# Substitutions in a minibinder against holo-ACP synthase

The target is holo-[acyl-carrier-protein] synthase from Alphaproteobacteria.

Target sequence: MIFGVGTDIIDTNRINKLLNKYNDKFIKRIFGSNEIGLLNKKKIIDNFLAKRFAGKEATWKALCSKRGDGLNFREIEILNNQEGKPYLFFSGKTKDYITFKEKSLGADLKFDISLSDEPPYALAFVVISLAPIKKVLHKN

Starting binder, 89 residues: GAEDPRVLEQLRANARAIIENGGPISAAFARRRLELLERGATPEEAKAFVREFKDDFIENVGKDPKLRRAAAKVLGDAFERLEEIVESS

In silico complex, binder last:
């Protein structure tokens, strides 16, 4: 079953402006260490950052996080598997929030992410679903 | 399962919260999904909803052809996944 859907659209030029103004402060505030590790292998970083910024926003919307829940964008990392497909990795308080929701549902949350760009646009679309569990009725 | 009344109520509550706090596109999806959750849609109604939302998503992102192309690209795998989820319910 669908738990939530989130999407975001970002102008890559806004990312360039933030990089020009804040440089490393912007990167460290918004991106996690694993994402920064991937960035060191890139020559052109603005599309890479823009897609991932959009991915974090889309994830936030799909989770339906309230302001002040303690979720941080650097704890929502968009990484790539061996085939190059994007996936979401969670850490810190954001992972704790997801674990709490999973316990409340009695089901695991599965995250699917899609990214695209057509300069100056970067888009992300996140689908959150319940893992199929036939034994959810163990309630005590 | 997914038919558990407590799970269904949490799904409805999450849809209401996305309507309140999400962006316009996520809120539009959540409104239609909430209607189906409250009404008890058939599998065919749920599939039709996913297909109709795909077209609405492209229309709602804006009128710039570049933006619509980017939306069409992001939707390919995302909506196939949504259809699979609805079918497995």
């Amino acid at each position: 079953m669908i738990f939530g859907v989130g999407t975001d659209i970002i102008d890559t030029n806004r990312i360039n402006k933030l990089l020009n103004k804040y440089n490393d402060k912007f990167i460290k505030r918004i991106f996690g260490s694993n994402e920064i590790g991937l960035l060191n292998k890139k020559k052109i970083i603005d599309n890479f950052l823009a897609k991932r910024f959009a991915g974090k926003e889309a994830t936030w919307k799909a989770l339906c996080s309230k302001r002040g829940d303690g979720l941080n964008f650097r704890e929502i990392e968009i990484l790539n598997n061996q085939e190059g497909k994007p996936y979401l990795f969670f850490s810190g308080k954001t992972k704790d929030y997801i674990t709490f929701k999973e316990k409340s549902l009695g089901a695991d949350l599965k995250f699917d992410i899609s990214l695209s760009d057509e300069p100056p646009y970067a888009l992300a679309f996140v689908v959150i679903s319940l893992a199929p569990i036939k034994k959810v009725l163990h309630k005590n | 399962g997914a038919e558990d009344p407590r799970v269904l109520e949490q799904l409805r509550a999450n849809a209401r919260a996305i309507i309140e706090n999400g962006g316009p596109i996520s809120a539009a999806f959540a409104r239609r999904r909430l209607e189906l959750l409250e009404r008890g849609a058939t599998p065919e109604e749920a599939k039709a909803f996913v297909r109709e939302f795909k077209d609405d998503f492209i229309e709602n992102v804006g009128k710039d052809p570049k933006l619509r192309r980017a939306a069409a690209k992001v939707l390919g795998d995302a909506f196939e996944r949504l259809e699979e989820i609805v079918e497995s319910s």

All structures and effects here come from comparing computed models, and none has been measured.

1. The first reference is the starting binder, whose I18 (helix 1) touches target C64 and whose F29 (helix 2) lies against target I2 and V5. Does I18->L with F29->Y improve or worsen predicted binding? It worsens it. L18 still meets C64, but Y29 keeps only V5, and binder L11 loses target L130. The added hydroxyl may suit this nonpolar patch poorly, though the pair cannot be separated here.

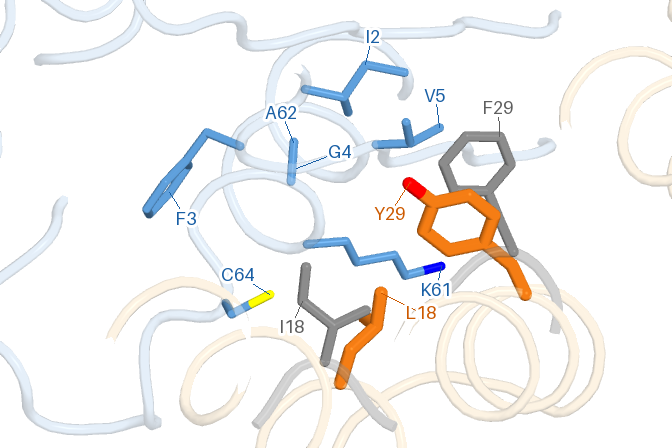
I18->L and F29->Y near target I2, V5 and C64, with old side chains gray, new ones orange and target residues blue. Dashes in these pictures mark polar contacts in a single prediction; the text goes by what most predictions agree on, which may be fewer bonds.

2. In binder helix 4, L75 rests on target F125, and L82 on I2, F125 and V127. Is a mutant with L75->S and L82->H predicted to bind better than the reference? No, far worse. The binder shifts, with S75 hydrogen bonding to target D8 and the I9 backbone, and H82 meeting target F53 and F73. Replacing both leucines with polar residues probably undermines the hydrophobic face that seats this helix.

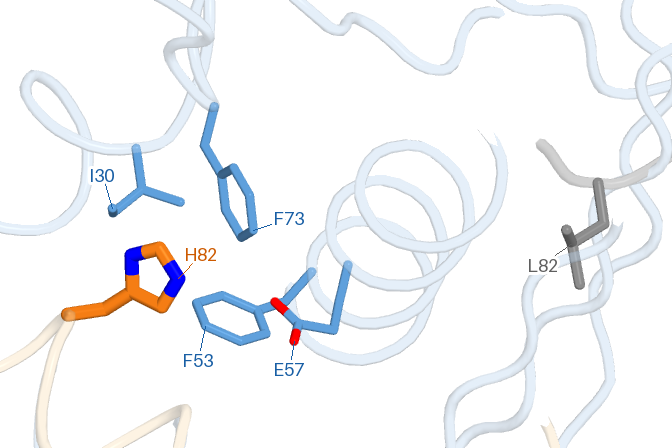
L82->H with target I30, F53, E57 and F73, the old binder overlaid on the new pose.

3. Binder L37 (helix 2) has no consistent target partner, while D64, in the loop before helix 4, both touches and hydrogen bonds to target Y121. Weaker or stronger in the model: the binder with L37->T and D64->N? Weaker. T37 also stays clear of the target, and N64 keeps the hydrogen bond without the close packing. Aspartate may hold the tyrosine better, although threonine could also be unsettling helix 2.

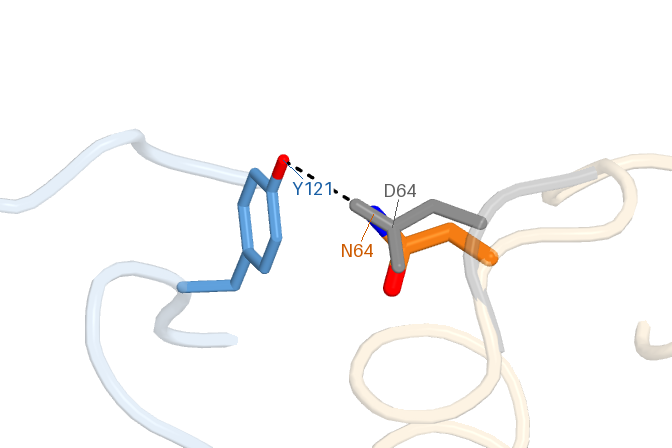
D64->N beside target Y121.

4. Binder N14 (helix 1) touches target F3 and hydrogen bonds to its backbone, and F57 (helix 3) contacts target T7 and F125. Should I expect N14->W with F57->Y to leave binding intact, or change it? The prediction is a change for the worse. W14 spreads over target F3, L63, C64, K101, L105 and L109, trading its backbone bond for one to L63, and Y57 adds a bond to T7. However, binder Q10 loses its bonds to target S104, and binder S26 its bond to T7. The new contacts may come at the expense of established ones.

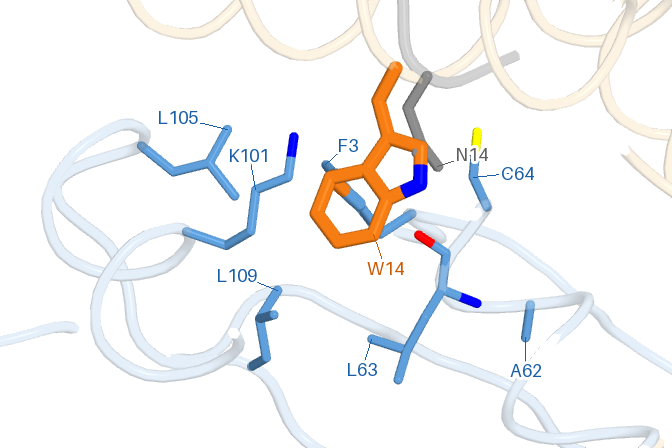
N14->W among target F3, L63, C64, K101, L105 and L109.

5. Binder A78 (helix 4) sits against target F125. Is A78->M a predicted gain, a loss, or neutral? Neutral. Methionine reaches across target D112, I113, S114, F125 and V127, while binder L82 loses target I2. There seems to be room for a flexible nonpolar side chain, but filling it brings no clear benefit, so the reference keeps alanine.

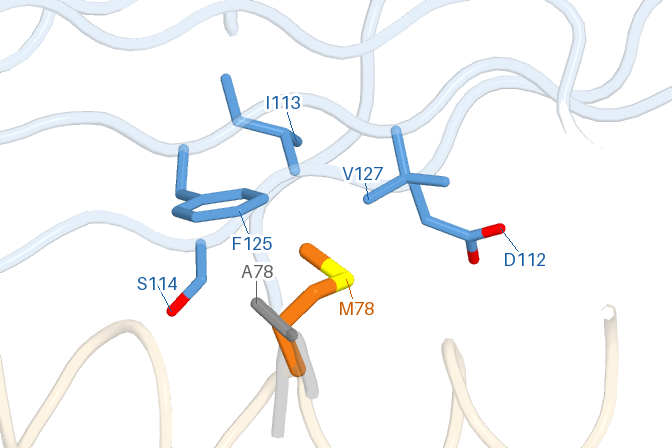
A78->M with target D112, I113, S114, F125 and V127.

6. Binder L67, early in helix 4, nestles among target I9, Y121 and L123. Does L67->F improve or worsen modelled binding? It worsens it greatly. The ring meets the same residues, but binder D64 no longer lies against Y121, and binder A70 loses target E118. The site probably fits leucine closely, so that a larger, flat side chain disturbs its neighbours.

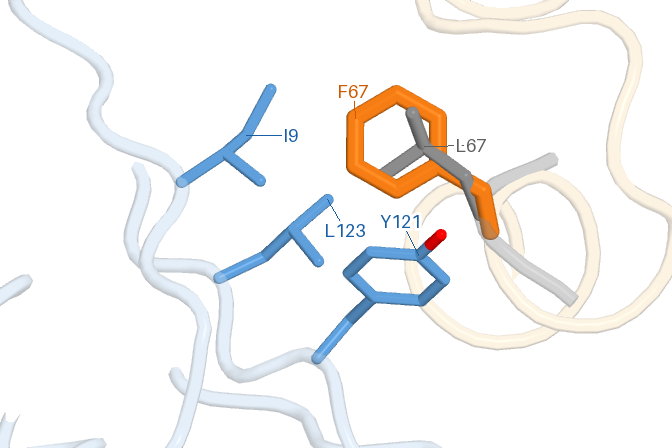
L67->F among target I9, Y121 and L123.

7. Binder N14 bonds to the backbone of target F3, and binder L67 touches target I9, Y121 and L123. Does combining N14->S with L67->F improve predicted binding over the reference? No, it declines sharply. S14 touches F3 without the hydrogen bond, and F67 loses L123. Since L67->F alone is enough for a large drop, this says little about serine except that it offers no rescue.

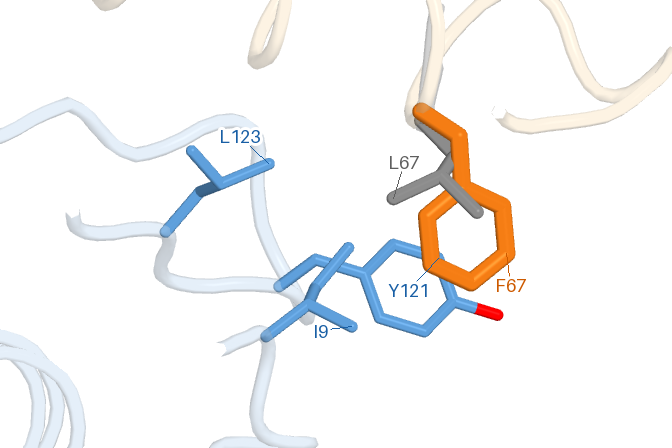
L67->F in the double mutant, with target I9, Y121 and L123.

8. Binder L8 (helix 1) only grazes target M1. Is the binder with L8->S predicted to be weaker or stronger? Neither. Serine has no lasting contact with the target, and a hydrogen bond from binder Q10 to target S104 disappears at no evident cost. Position 8 appears peripheral, and the reference stays as it is.

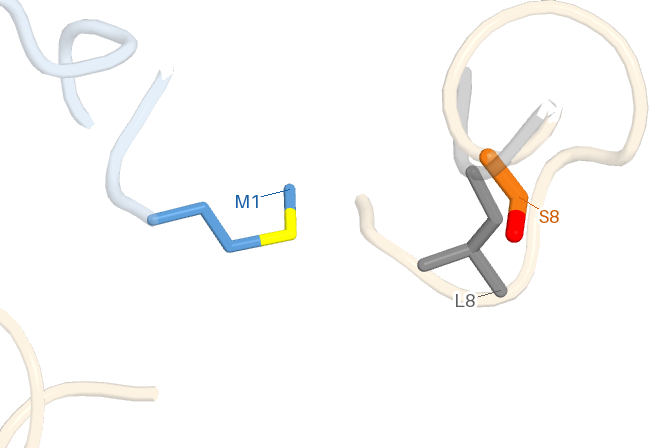
L8->S near target M1.

9. Binder F29 (helix 2) covers target I2 and V5. Should I expect F29->K to leave binding intact? No, the model shows a large change for the worse. Lysine finds no stable partner, and binder Q10 comes away from target S104. A charged side chain is probably a poor cover for this nonpolar patch. Together with the tyrosine mutant, this suggests a preference for an unsubstituted ring.

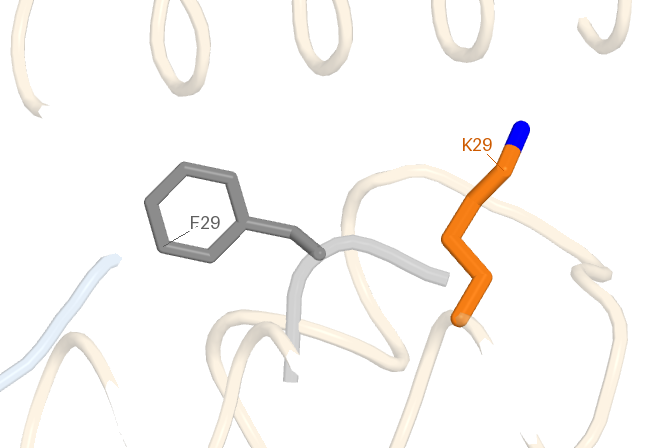
F29->K, the old binder overlaid on the new pose, with no target residue near enough to draw.

10. Binder L11 (helix 1) touches target M1, F3 and L130. Does L11->V count as a gain, a loss, or neutral for predicted binding? A gain. Valine retains only M1, while binder I18 picks up target A62. The shorter side chain may let helix 1 settle more comfortably, though the contacts do not clearly explain the result. This mutant becomes the reference.

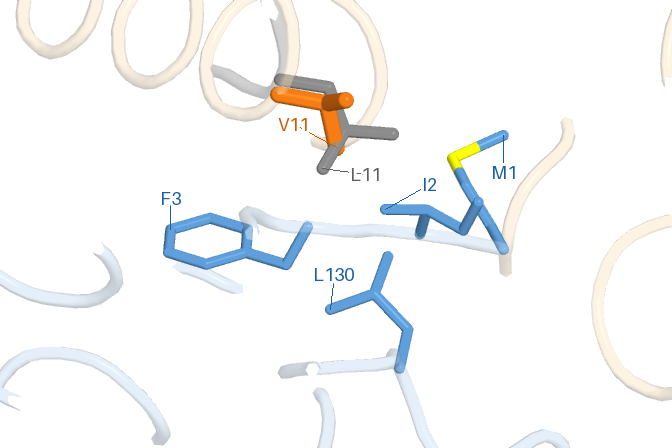
L11->V with target M1, I2, F3 and L130.

11. Binder N14 touches target F3 and bonds to its backbone, while A71 (helix 4) just brushes target L123. Does N14->F with A71->F improve or worsen predicted binding? It worsens it severely. The model cannot place the binder reliably, so there are no new contacts to interpret. Phenylalanine cannot make the side-chain hydrogen bond at 14 and may crowd helix 4 at 71, but either explanation is conjecture.

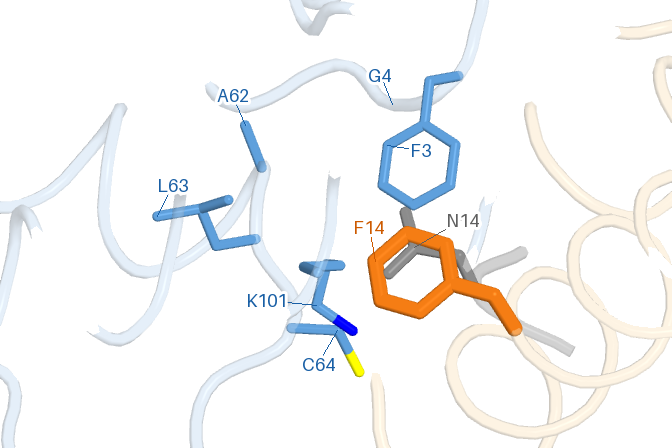
N14->F near target F3, A62, L63, C64 and K101.

12. Binder loop residue D64 lies against target Y121 and hydrogen bonds to it. Compared with the reference, is D64->K predicted to bind better? No, binding declines. Lysine keeps a hydrogen bond but not the packing, and nearby binder L67 loses target I9 and L123. Asparagine gave up the same packing, which suggests that the short, acidic aspartate helps position this loop and the start of helix 4.

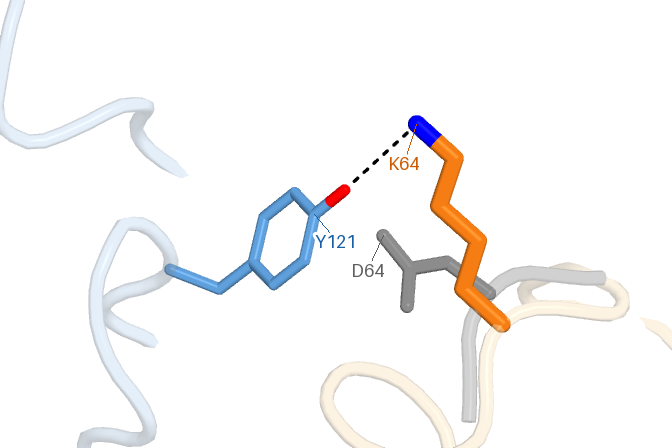
D64->K beside target Y121.

13. Binder S26 (helix 2) hydrogen bonds to the backbone of target T7, and V86, late in helix 4, skims target I2. Weaker or stronger in the model: the binder with S26->E and V86->I? Stronger. E26 keeps the T7 bond and extends to target G6 and K61, whose positive charge may suit it. The slightly larger I86 settles against I2. Either could be responsible, and the gain comes despite binder R33 losing its bond to the I2 backbone. Both substitutions join V11 in the reference.

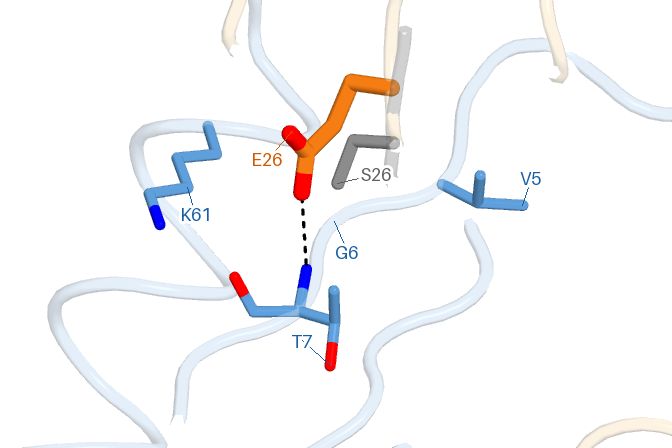
S26->E with target V5, G6, T7 and K61.

14. In binder helix 4, V74 lies on target strand residues S114, L115, L123 and A124, and L82 meets I2 and V127. Should I expect V74->N with L82->A to preserve binding, or change it? The predicted change is much for the worse. The binder adopts another pose, with N74 only grazing target K61 and A82 beside target I30, F53 and F73. Making one hydrophobic anchor polar while shortening another probably leaves too little to hold helix 4 in place.

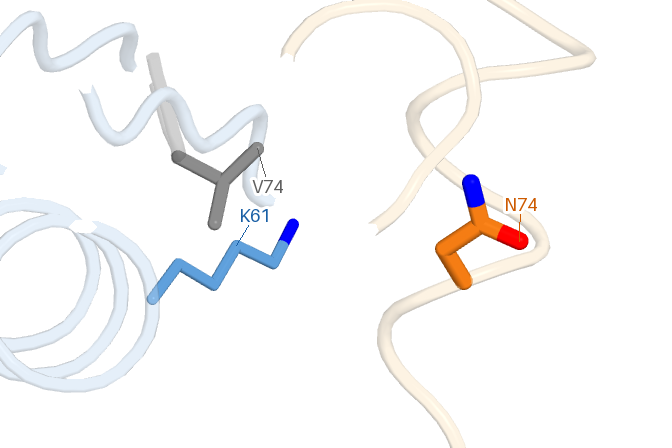
V74->N near target K61, the old binder overlaid on the new pose.

15. Binder A78 (helix 4) contacts target F125. Is A78->Q a gain, a loss, or neutral in the prediction? A loss. Glutamine hydrogen bonds to the backbones of target D112 and F125 and touches S114, F125 and V127, while binder F79 loses F125. Methionine was tolerated here, so polarity is a likelier problem than length: the new bonds may not repay the cost of taking an amide out of water.

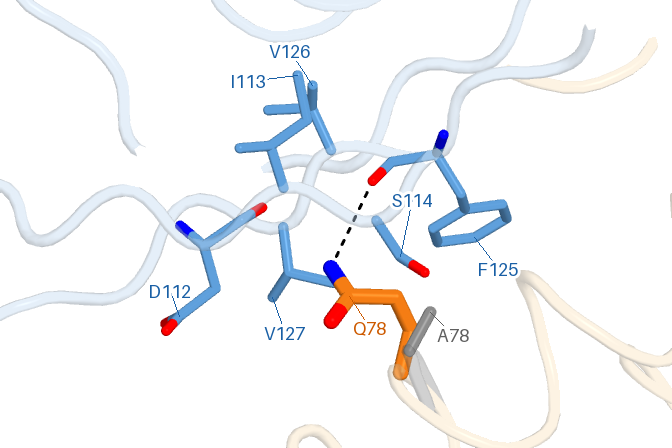
A78->Q with target D112, S114, F125 and V127.

16. In the current reference, binder N14 (helix 1) touches target F3 without a hydrogen bond, and R33 (helix 2) makes only glancing contact with target I2. Does N14->Q with R33->Y improve or worsen predicted binding? It improves it. Q14 keeps F3 and reaches the backbone of target L63, while Y33 lies against I2 and bonds to its backbone. Each combines packing with a hydrogen bond, which may explain the gain, though neither is tested alone. Both enter the reference.

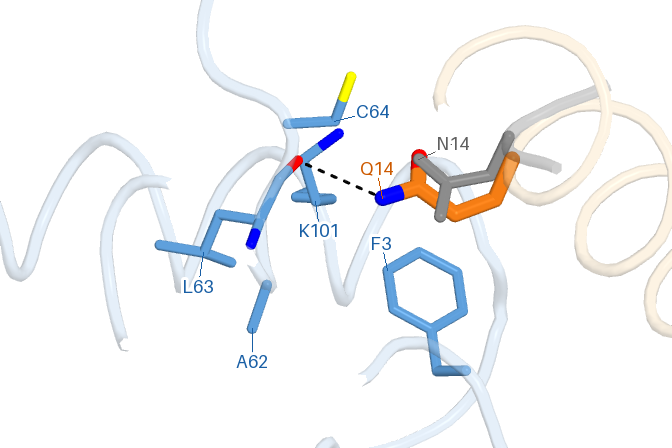
N14->Q with target F3, A62, L63, C64 and K101.

17. Binder F57 (helix 3) rests against target T7. Does F57->P improve modelled binding over the reference? No, it falls steeply. Proline makes no consistent target contact, binder K73 loses its salt bridge to target E118, and binder I85 loses target I2. Besides removing the ring, proline probably distorts helix 3, which could account for effects so far away.

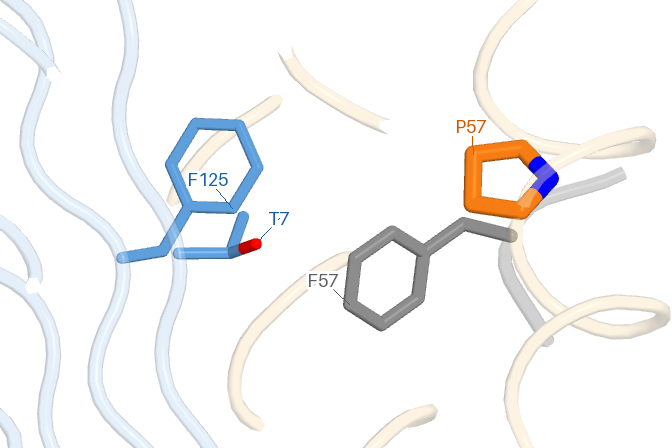
F57->P near target T7 and F125.

18. Binder L67 sits among target I9, Y121 and L123, and the binder's C-terminal S89 bonds to the backbone of target M1. Is the binder with L67->N and S89->K predicted to be weaker or stronger? Much weaker. N67 loses its hold on the target, K89 merely brushes target R29, and binder A70 and K73 also shed contacts. A polar residue in the hydrophobic site at 67 is the likelier cause, given that position's sensitivity to phenylalanine, but K89 may contribute.

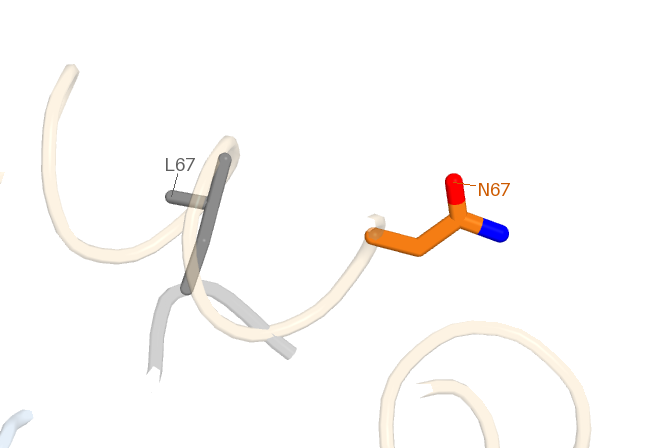
L67->N, the old binder overlaid on the new pose, with no target residue near enough to draw.

19. Binder I18 (helix 1) touches target C64, and L37 (helix 2) is just within reach of target M1. Should I expect I18->L with L37->M to leave binding intact, or change it? It is predicted to stay about the same. Both keep their contacts, and binder Q14 adds a bond to the backbone of target A62. These conservative swaps are not carried forward, but their tolerance points to F29->Y as the likelier cause of the first mutant's decline.

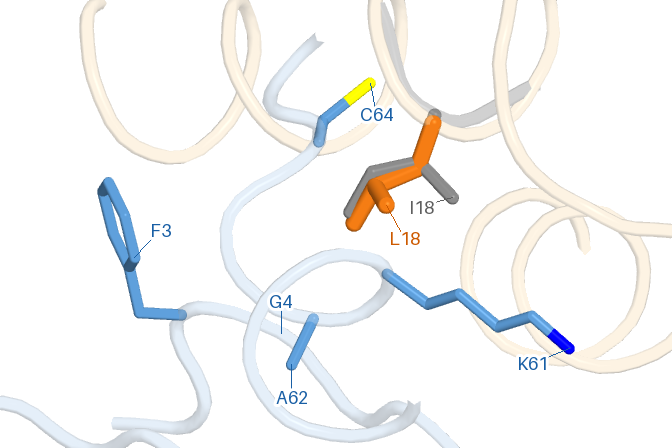
I18->L with target F3, G4, K61, A62 and C64.

The best design carries L11->V, N14->Q, S26->E, R33->Y and V86->I. It is predicted to bind far better than the starting binder, and its interface is modelled with confidence.

Final sequence: GAEDPRVLEQVRAQARAIIENGGPIEAAFARRYLELLERGATPEEAKAFVREFKDDFIENVGKDPKLRRAAAKVLGDAFERLEEIIESS

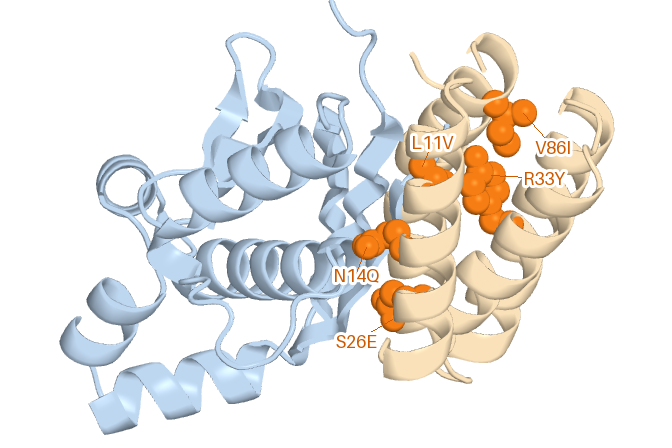
The final complex, with the target pale blue, the binder pale orange and the side chains that differ from the start as orange spheres.

The predictions favor a binder that lays a well-fitted hydrophobic face of helix 4 across the target's strands. Binder position 67 wants leucine against target I9, Y121 and L123, with aspartate at binder position 64 holding Y121. Binder V74, L75 and L82 appear to need nonpolar side chains for the surface around target L123, F125 and V127, although they were changed only in pairs. Binder position 78 accepts alanine or methionine. At the edges, binder R69 and K73 form salt bridges with target E118, and binder R81 with target D112, all untested by substitution.

Elsewhere, the predictions favor keeping binder F29 over target I2 and V5, binder F57 against target T7, and the smaller valine at binder position 11. The improved pairs add binder I86 beside target I2, and binder Q14, E26 and Y33, which each combine packing with a bond to the target's backbone.

The models argue against polar or charged residues at the hydrophobic anchors, phenylalanine at binder position 67, glutamine at 78 and proline at 57. Large aromatics at 14 appear only in losing pairs and deserve caution. Extra contacts alone are a poor guide, since several mutants gain them with no improvement in predicted binding.